Interviewer: The target is ribosomal RNA large subunit methyltransferase H from Gemmatimonadota: MKVAVGVIGRAKGAVGDAISEYETRTRRYFTFESAELKEVAYRGRGDAPRVRDEEGKRLLARVPAGCDIVALHETGKAWDSPKLAAYLSDLQVRASPGAAFLIGGAYGLSDEILSRATHLLSLGAFTLPHEVARLVLTEQLYRAGTILRGEPYHKGRE

The starting nanobody, numbered sequentially, is: QVQLQESGGGLVQPGGSLRLSCAASGFTFEPKVLYWVRQAPGEGREWVSVIVWFLNILYYADSVKGRFTIARDNVKNTLYLLMDSLKSDDTAVYYCAALVIDPETLAFPGHWGQGTQVTVSS

Predicted starting complex, target first:
Amino acid sequence: MKVAVGVIGRAKGAVGDAISEYETRTRRYFTFESAELKEVAYRGRGDAPRVRDEEGKRLLARVPAGCDIVALHETGKAWDSPKLAAYLSDLQVRASPGAAFLIGGAYGLSDEILSRATHLLSLGAFTLPHEVARLVLTEQLYRAGTILRGEPYHKGRE
Amino acid sequence: QVQLQESGGGLVQPGGSLRLSCAASGFTFEPKVLYWVRQAPGEGREWVSVIVWFLNILYYADSVKGRFTIARDNVKNTLYLLMDSLKSDDTAVYYCAALVIDPETLAFPGHWGQGTQVTVSS
Repeated sequence: MKVAVGVIGRAKGAVGDAISEYETRTRRYFTFESAELKEVAYRGRGDAPRVRDEEGKRLLARVPAGCDIVALHETGKAWDSPKLAAYLSDLQVRASPGAAFLIGGAYGLSDEILSRATHLLSLGAFTLPHEVARLVLTEQLYRAGTILRGEPYHKGRE
Repeated sequence: QVQLQESGGGLVQPGGSLRLSCAASGFTFEPKVLYWVRQAPGEGREWVSVIVWFLNILYYADSVKGRFTIARDNVKNTLYLLMDSLKSDDTAVYYCAALVIDPETLAFPGHWGQGTQVTVSS
């Protein structure tokens, strides 16, 4: 089964390198892929709904057929690491095509994504810069992999 | 039990400066992300500055770039926000927040101080 991350925007520099490291570690446990989708240019006051909708279409186009949609949203549930691991294990046991975790751009996720999402997932009580949210999600997917295989979690300083 | 205590707020004239402090204690492992958030009266909360602790990578909201500086002191477990060239729009309650990832949680538990008032008025 597939674990996909779709995000609006890209991560560069040291944060991009850290994300790439966690993506590499995550691939040890899952068929993992990520896609960085281009931001829609904001044209001025009142344009946020249009930007949200267009970015949402870009994200949805990258969701593999039959995959769950897990939308990252501040009103979502805060899963702990065992809950995330159990969710991924359940997908594997029932031979699901997988899950796509979606991170919106500066103006958030479209109503279409939110209505179609199988789950809403929260990373905290506040919004975060998008590349920080991606870093956190990718680290948590790696952690879930270590839980499923009963392997030690590797902190980067050792 | 993570504990956060903000201080250093006050009344200042436009163009003035303030230094906010956030003292952190009760961490059982290194925090991964710390940040400053503000909330103006009748408005939602917005992030102002973020530090990805273990990478020492700093982010600033567009509204504060070039005017605000985030800094840390690992020995004192203290996060600072140096605010220069203050404007009336910067009037808000400023909160310090820590995202601490423990082995048992996916989502950051969200540790949050009580806030410190910054008022910029002529």

Designer: Every structure and binding outcome here comes from computation rather than measurement.

Interviewer: Rate Pro103→Gln in the binder's CDR3: helps, hurts, or neutral?

Designer: Neutral, by prediction. Either residue only grazes target Arg143, so the parent sequence, our best so far, stays.

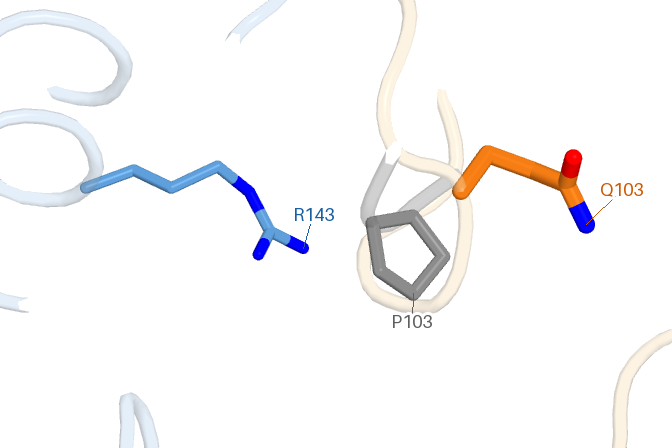
Pro103→Gln beside target Arg143, with the old side chain gray, the new one orange and the target blue. The close-ups each come from a single predicted structure, whose polar contacts are dashed; the text goes by what most predictions agree on, which may be fewer bonds.

Interviewer: What is the net effect of Val52→Phe in CDR2?

Designer: A predicted loss in binding. Valine lightly touches target Val132 and Leu135. A ring may be too bulky there, but the variant has no reliable pose to confirm that.

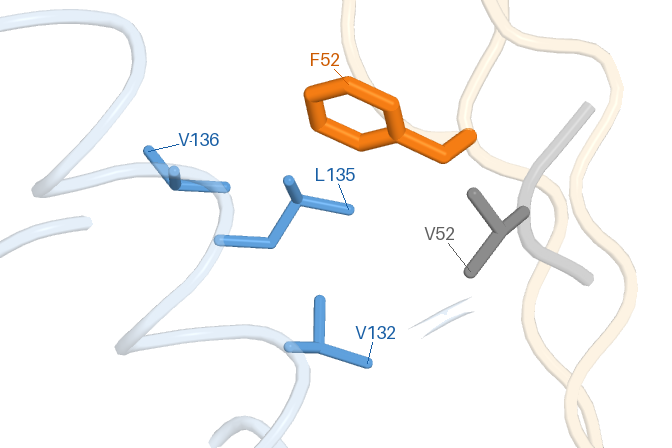
Val52→Phe with target Val132, Leu135 and Val136.

Interviewer: What happens if we go with Val52→Ile plus Leu106→Met in CDR3?

Designer: Predicted binding is roughly unchanged. Glancing contacts become packing: Ile52 against target Val132 and Leu135, Met106 against target Ser81 and Arg143. Other contacts come and go, with binder Leu55 leaving target Val15. Neither mutation is kept.

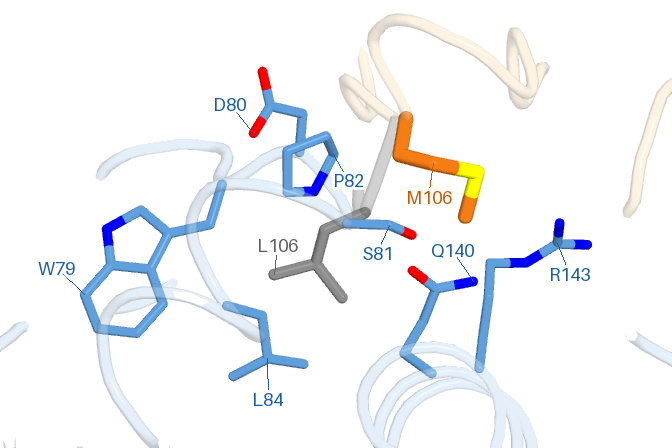
Leu106→Met with target residues including Asp80, Ser81 and Arg143.

Interviewer: If you tried Leu55→Val in CDR2, what would you anticipate?

Designer: A predicted improvement, making this the parent sequence. The pose shifts, and the shorter side chain rests on target Ala18 instead of Val15. Binder Val52 replaces Val33 against target Val132, while binder Lys32 gains a salt bridge to target Glu139, though it also nears the target's like-charged Arg143. The benefit may come from this overall reseating.

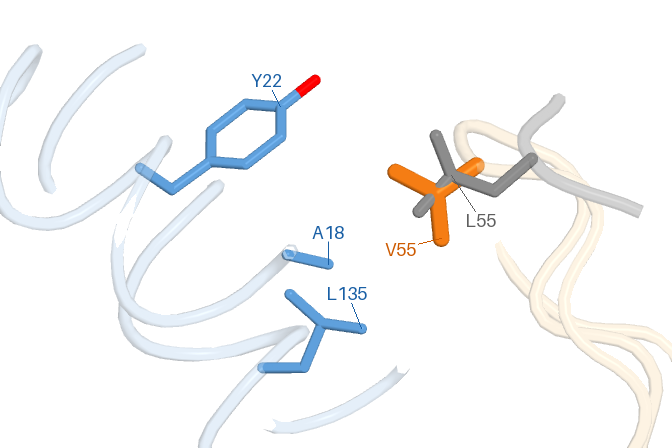
Leu55→Val with target Ala18, Tyr22 and Leu135, the old binder laid onto the new pose.

Interviewer: Compare the parent sequence with a variant carrying Phe54→Leu in CDR2 and Asp102→Gly in CDR3. Which binds more tightly?

Designer: The parent sequence, by a wide predicted margin. Its Phe54 lies against target Tyr22, Leu135, Val136 and Glu139, while Asp102 has no lasting contact. Losing the ring is a plausible cause, but the variant cannot be placed confidently, and glycine could also loosen CDR3.

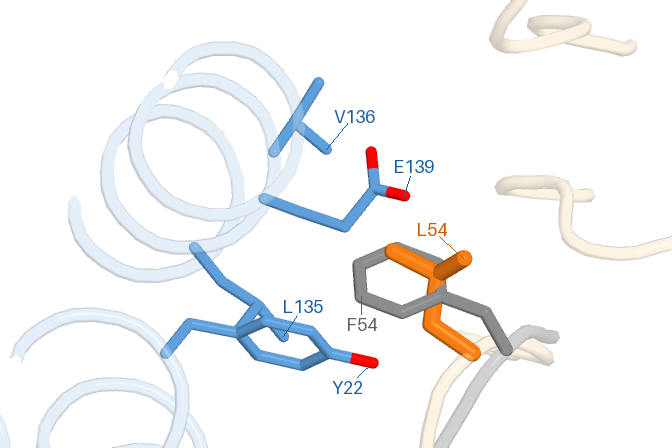
Phe54→Leu with target Tyr22, Leu135, Val136 and Glu139.

Interviewer: Rate Phe54→Met with Asp102→Leu: helps, hurts, or neutral?

Designer: It hurts predicted binding. Of the ring's target partners, methionine keeps only Leu135, and binder Val55 loses target Ala18. Position 102 still has no stable contact. A flexible chain seems to cover this largely hydrophobic patch less well, though the two mutations aren't separated.

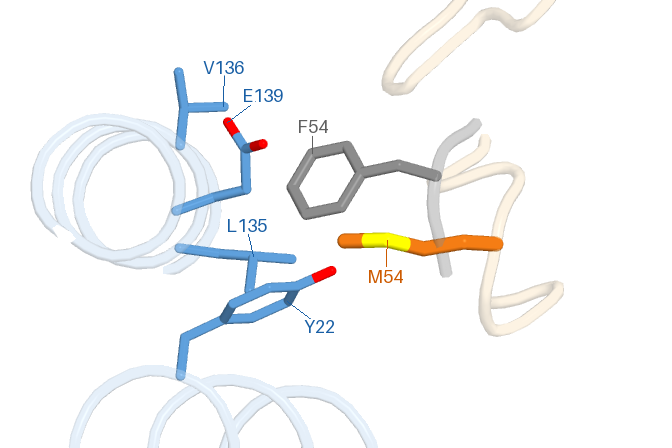
Phe54→Met with target Tyr22, Leu135, Val136 and Glu139.

Interviewer: What is the net effect of Tyr35→Thr in CDR1 with Ile101→Val in CDR3?

Designer: No net effect is predicted. Threonine still meets target Phe126, but loses tyrosine's hydrogen bond to that backbone and its contact with target Leu128. Position 101 goes from packing against target Asp80 and Gln140 to brushing Arg143. Binder Trp47 picks up Leu128, perhaps compensating. The parent sequence stays.

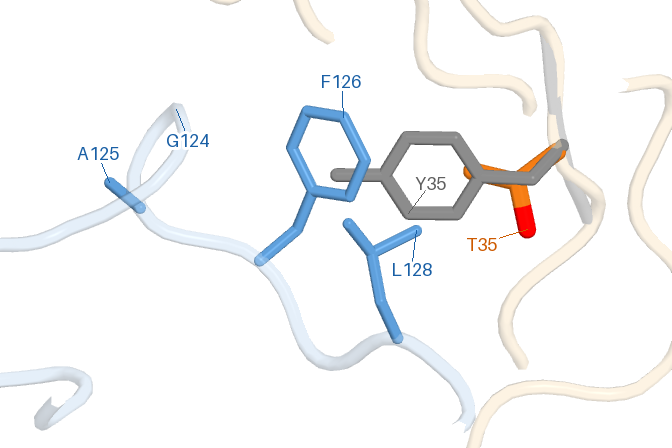
Tyr35→Thr with target Gly124, Ala125, Phe126 and Leu128.

Interviewer: What happens if we go with Pro109→Ser in CDR3?

Designer: Predicted binding improves, and the mutation is carried forward. Proline skims target Leu123 and Gly124, serine skims only Gly124, and binder Ala97 loses target Phe126. Those contacts don't explain the gain; freeing the backbone from proline's ring might.

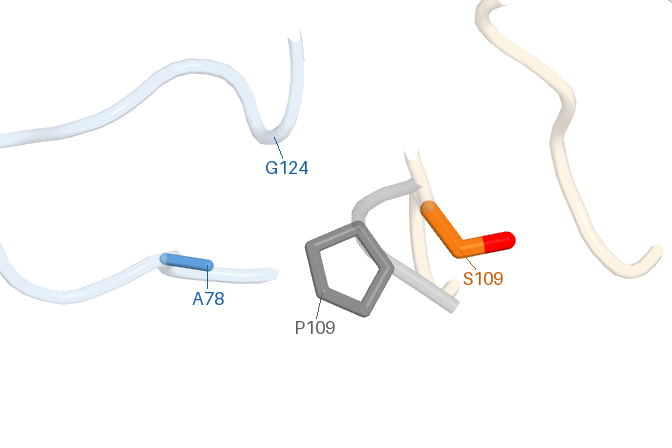
Pro109→Ser with target Ala78 and Gly124.

Interviewer: What would you anticipate from Glu104→Val in CDR3?

Designer: Essentially no change in predicted binding. Neither residue holds a contact with the target, which may be why removing the charge matters little. Glu104 stays.

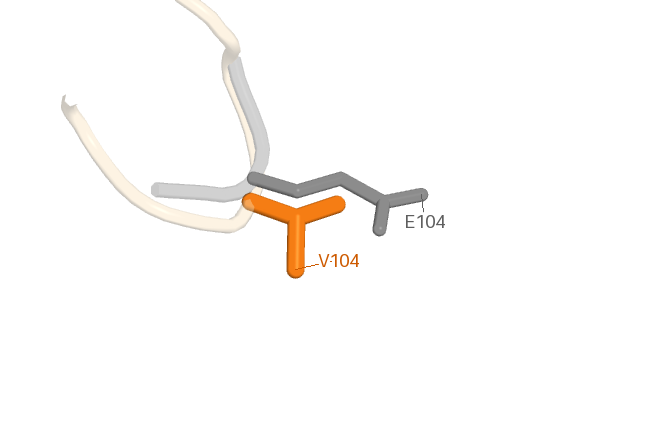
Glu104→Val, with no target residue close enough to draw.

Interviewer: Which binds more tightly, the parent sequence or its CDR3 variant Phe108→Lys?

Designer: The parent sequence is predicted to. Phenylalanine sits against target Gln140. Lysine instead meets target Leu123 and hydrogen-bonds to the backbone of target Trp79, while binder Val50 loses target Val132. The new bond may not repay the lost packing and the cost of bringing a charge into the interface.

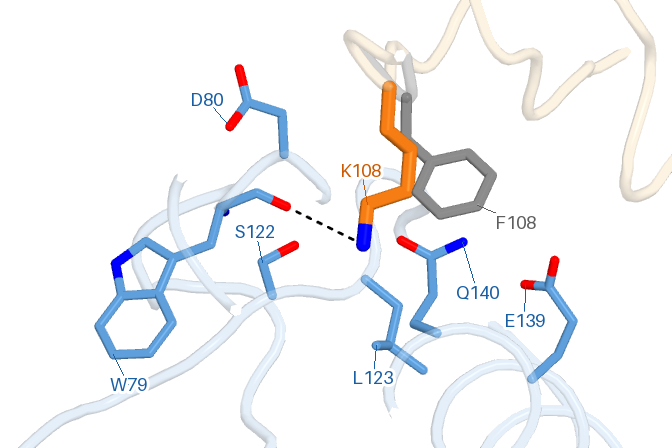
Phe108→Lys with target residues including Trp79, Leu123 and Gln140.

Interviewer: How do you rate Phe108→Leu?

Designer: It helps in the prediction and joins the parent sequence. Leucine is uncharged and keeps the packing against target Gln140. It may fit more comfortably, but the contacts show no clear reason for the gain.

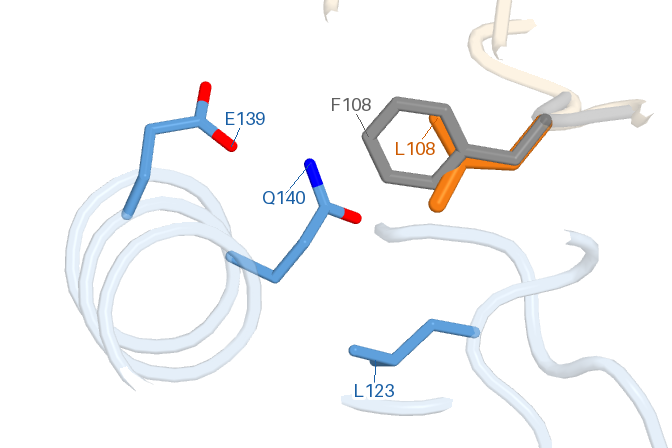
Phe108→Leu with target Leu123, Glu139 and Gln140.

Interviewer: What is the net effect of Trp53→Val in CDR2 together with Ile101→Met?

Designer: A net gain in predicted binding, so both are kept. Isoleucine only brushes target Gln140 and Arg143, whereas the longer, unbranched methionine lies against Arg143, possibly along its hydrocarbon stem. Position 53 has no persistent contact either way, but could affect loop shape, so neither mutation gets sole credit.

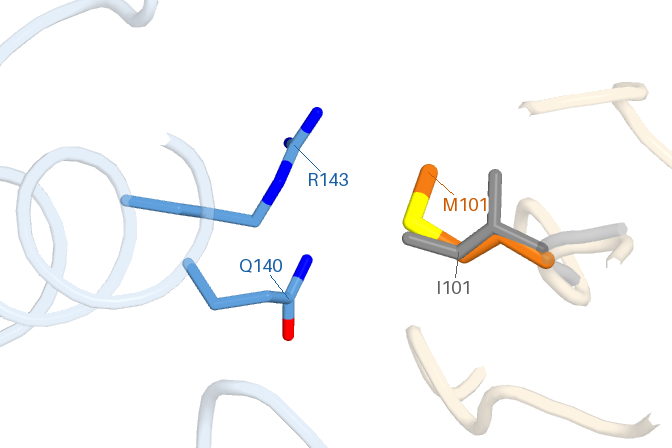
Ile101→Met with target Gln140 and Arg143.

Interviewer: What happens if we go with Leu108→His?

Designer: Nothing really; computed binding is about level. Histidine keeps leucine's contact with target Gln140, hydrogen-bonds to it and reaches target Asp80, while binder Leu106 gains target Ile147. Stripping water from a polar ring may offset those additions. Leucine stays.

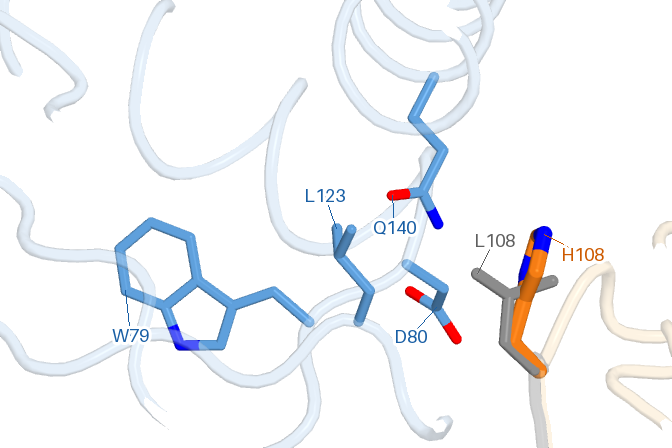
Leu108→His with target Trp79, Asp80, Leu123 and Gln140.

Interviewer: If you tried Phe54→Ser, what would you anticipate?

Designer: A large decline in predicted binding. Small, polar serine holds none of the ring's contacts with target Tyr22, Leu135, Val136 and Glu139, and binder Val55 loses Tyr22 too. Here position 54 changes alone, which supports the idea that this patch needs a broad hydrophobic side chain.

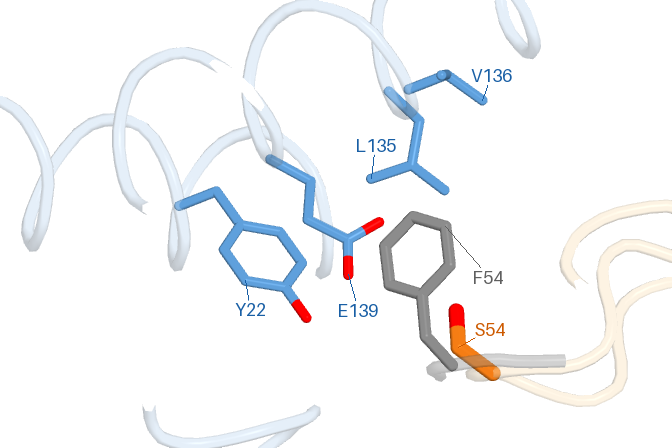
Phe54→Ser with target Tyr22, Leu135, Val136 and Glu139.

Interviewer: Compare Leu99→Tyr plus Met101→Trp, both in CDR3, with the parent sequence. Which binds more tightly?

Designer: The parent sequence, by far, in the prediction. Leu99 rests on target Gly124 and Ala125. Tyrosine hydrogen-bonds to the backbone of target Leu123 and Gly124, packing against both and Leu128. Tryptophan keeps methionine's contact with target Arg143. Elsewhere, binder Leu106 gains a backbone hydrogen bond to target Ser81, and binder Val37 loses target Thr127. The contacts don't account for such a drop, though two larger rings may strain the loop.

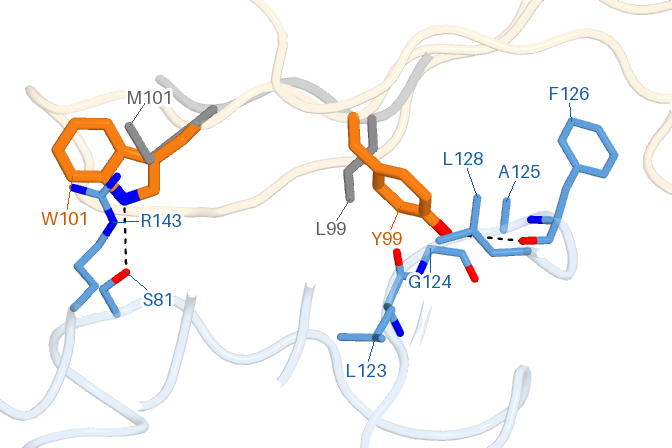
Leu99→Tyr and Met101→Trp with target residues including Leu123, Gly124, Leu128 and Arg143.

Interviewer: Rate Leu108→Tyr: helps, hurts, or neutral?

Designer: Neutral, as modelled, so it isn't kept. Tyrosine retains the packing against target Gln140 and adds a hydrogen bond to target Glu139. A ring can evidently fit, so size alone doesn't explain leucine's advantage over phenylalanine.

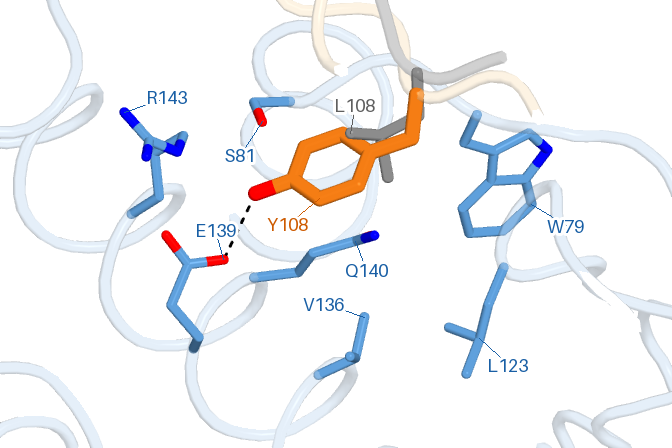
Leu108→Tyr with target residues including Glu139 and Gln140.

Interviewer: Which design ranks best overall?

Designer: The one carrying Trp53→Val, Leu55→Val, Ile101→Met, Phe108→Leu and Pro109→Ser. It is predicted to bind far better than the start, with a confidently modelled interface: QVQLQESGGGLVQPGGSLRLSCAASGFTFEPKVLYWVRQAPGEGREWVSVIVVFVNILYYADSVKGRFTIARDNVKNTLYLLMDSLKSDDTAVYYCAALVMDPETLALSGHWGQGTQVTVSS

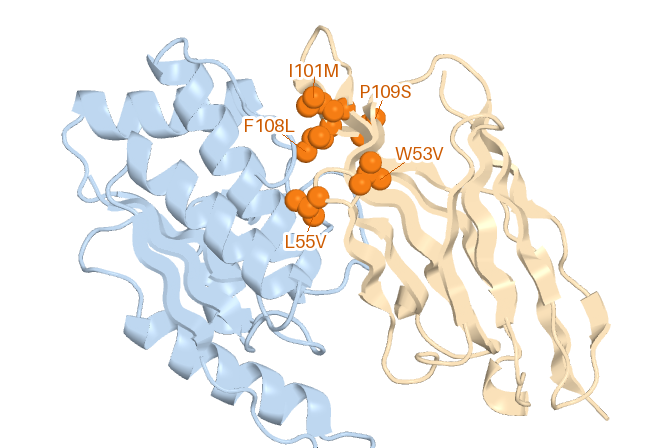
The final complex, target pale blue and binder pale orange, with side chains that differ from the start as orange spheres.

Interviewer: What does this target want from a binder?

Designer: The predictions favor a mostly hydrophobic face. In CDR2, that means phenylalanine at 54 over target Tyr22, Leu135 and Val136, and compact valine at 55 beside target Ala18. In CDR3, they favor serine over proline at 109, and leucine, histidine or tyrosine at 108 against target Gln140. Flexible Met101 on target Arg143 is favored together with binder Val53.

Binder Arg45, Trp47 and Trp112 cover target Phe126, Thr127 and Pro129, while binder Lys32 and Tyr59 make polar links to target Glu139 and Glu131, though no trial varies these positions.

The predictions argue against giving up the ring at 54, placing phenylalanine at 52 or lysine at 108, and pairing large aromatics at 99 and 101. An extra hydrogen bond alone is no reason to expect tighter binding.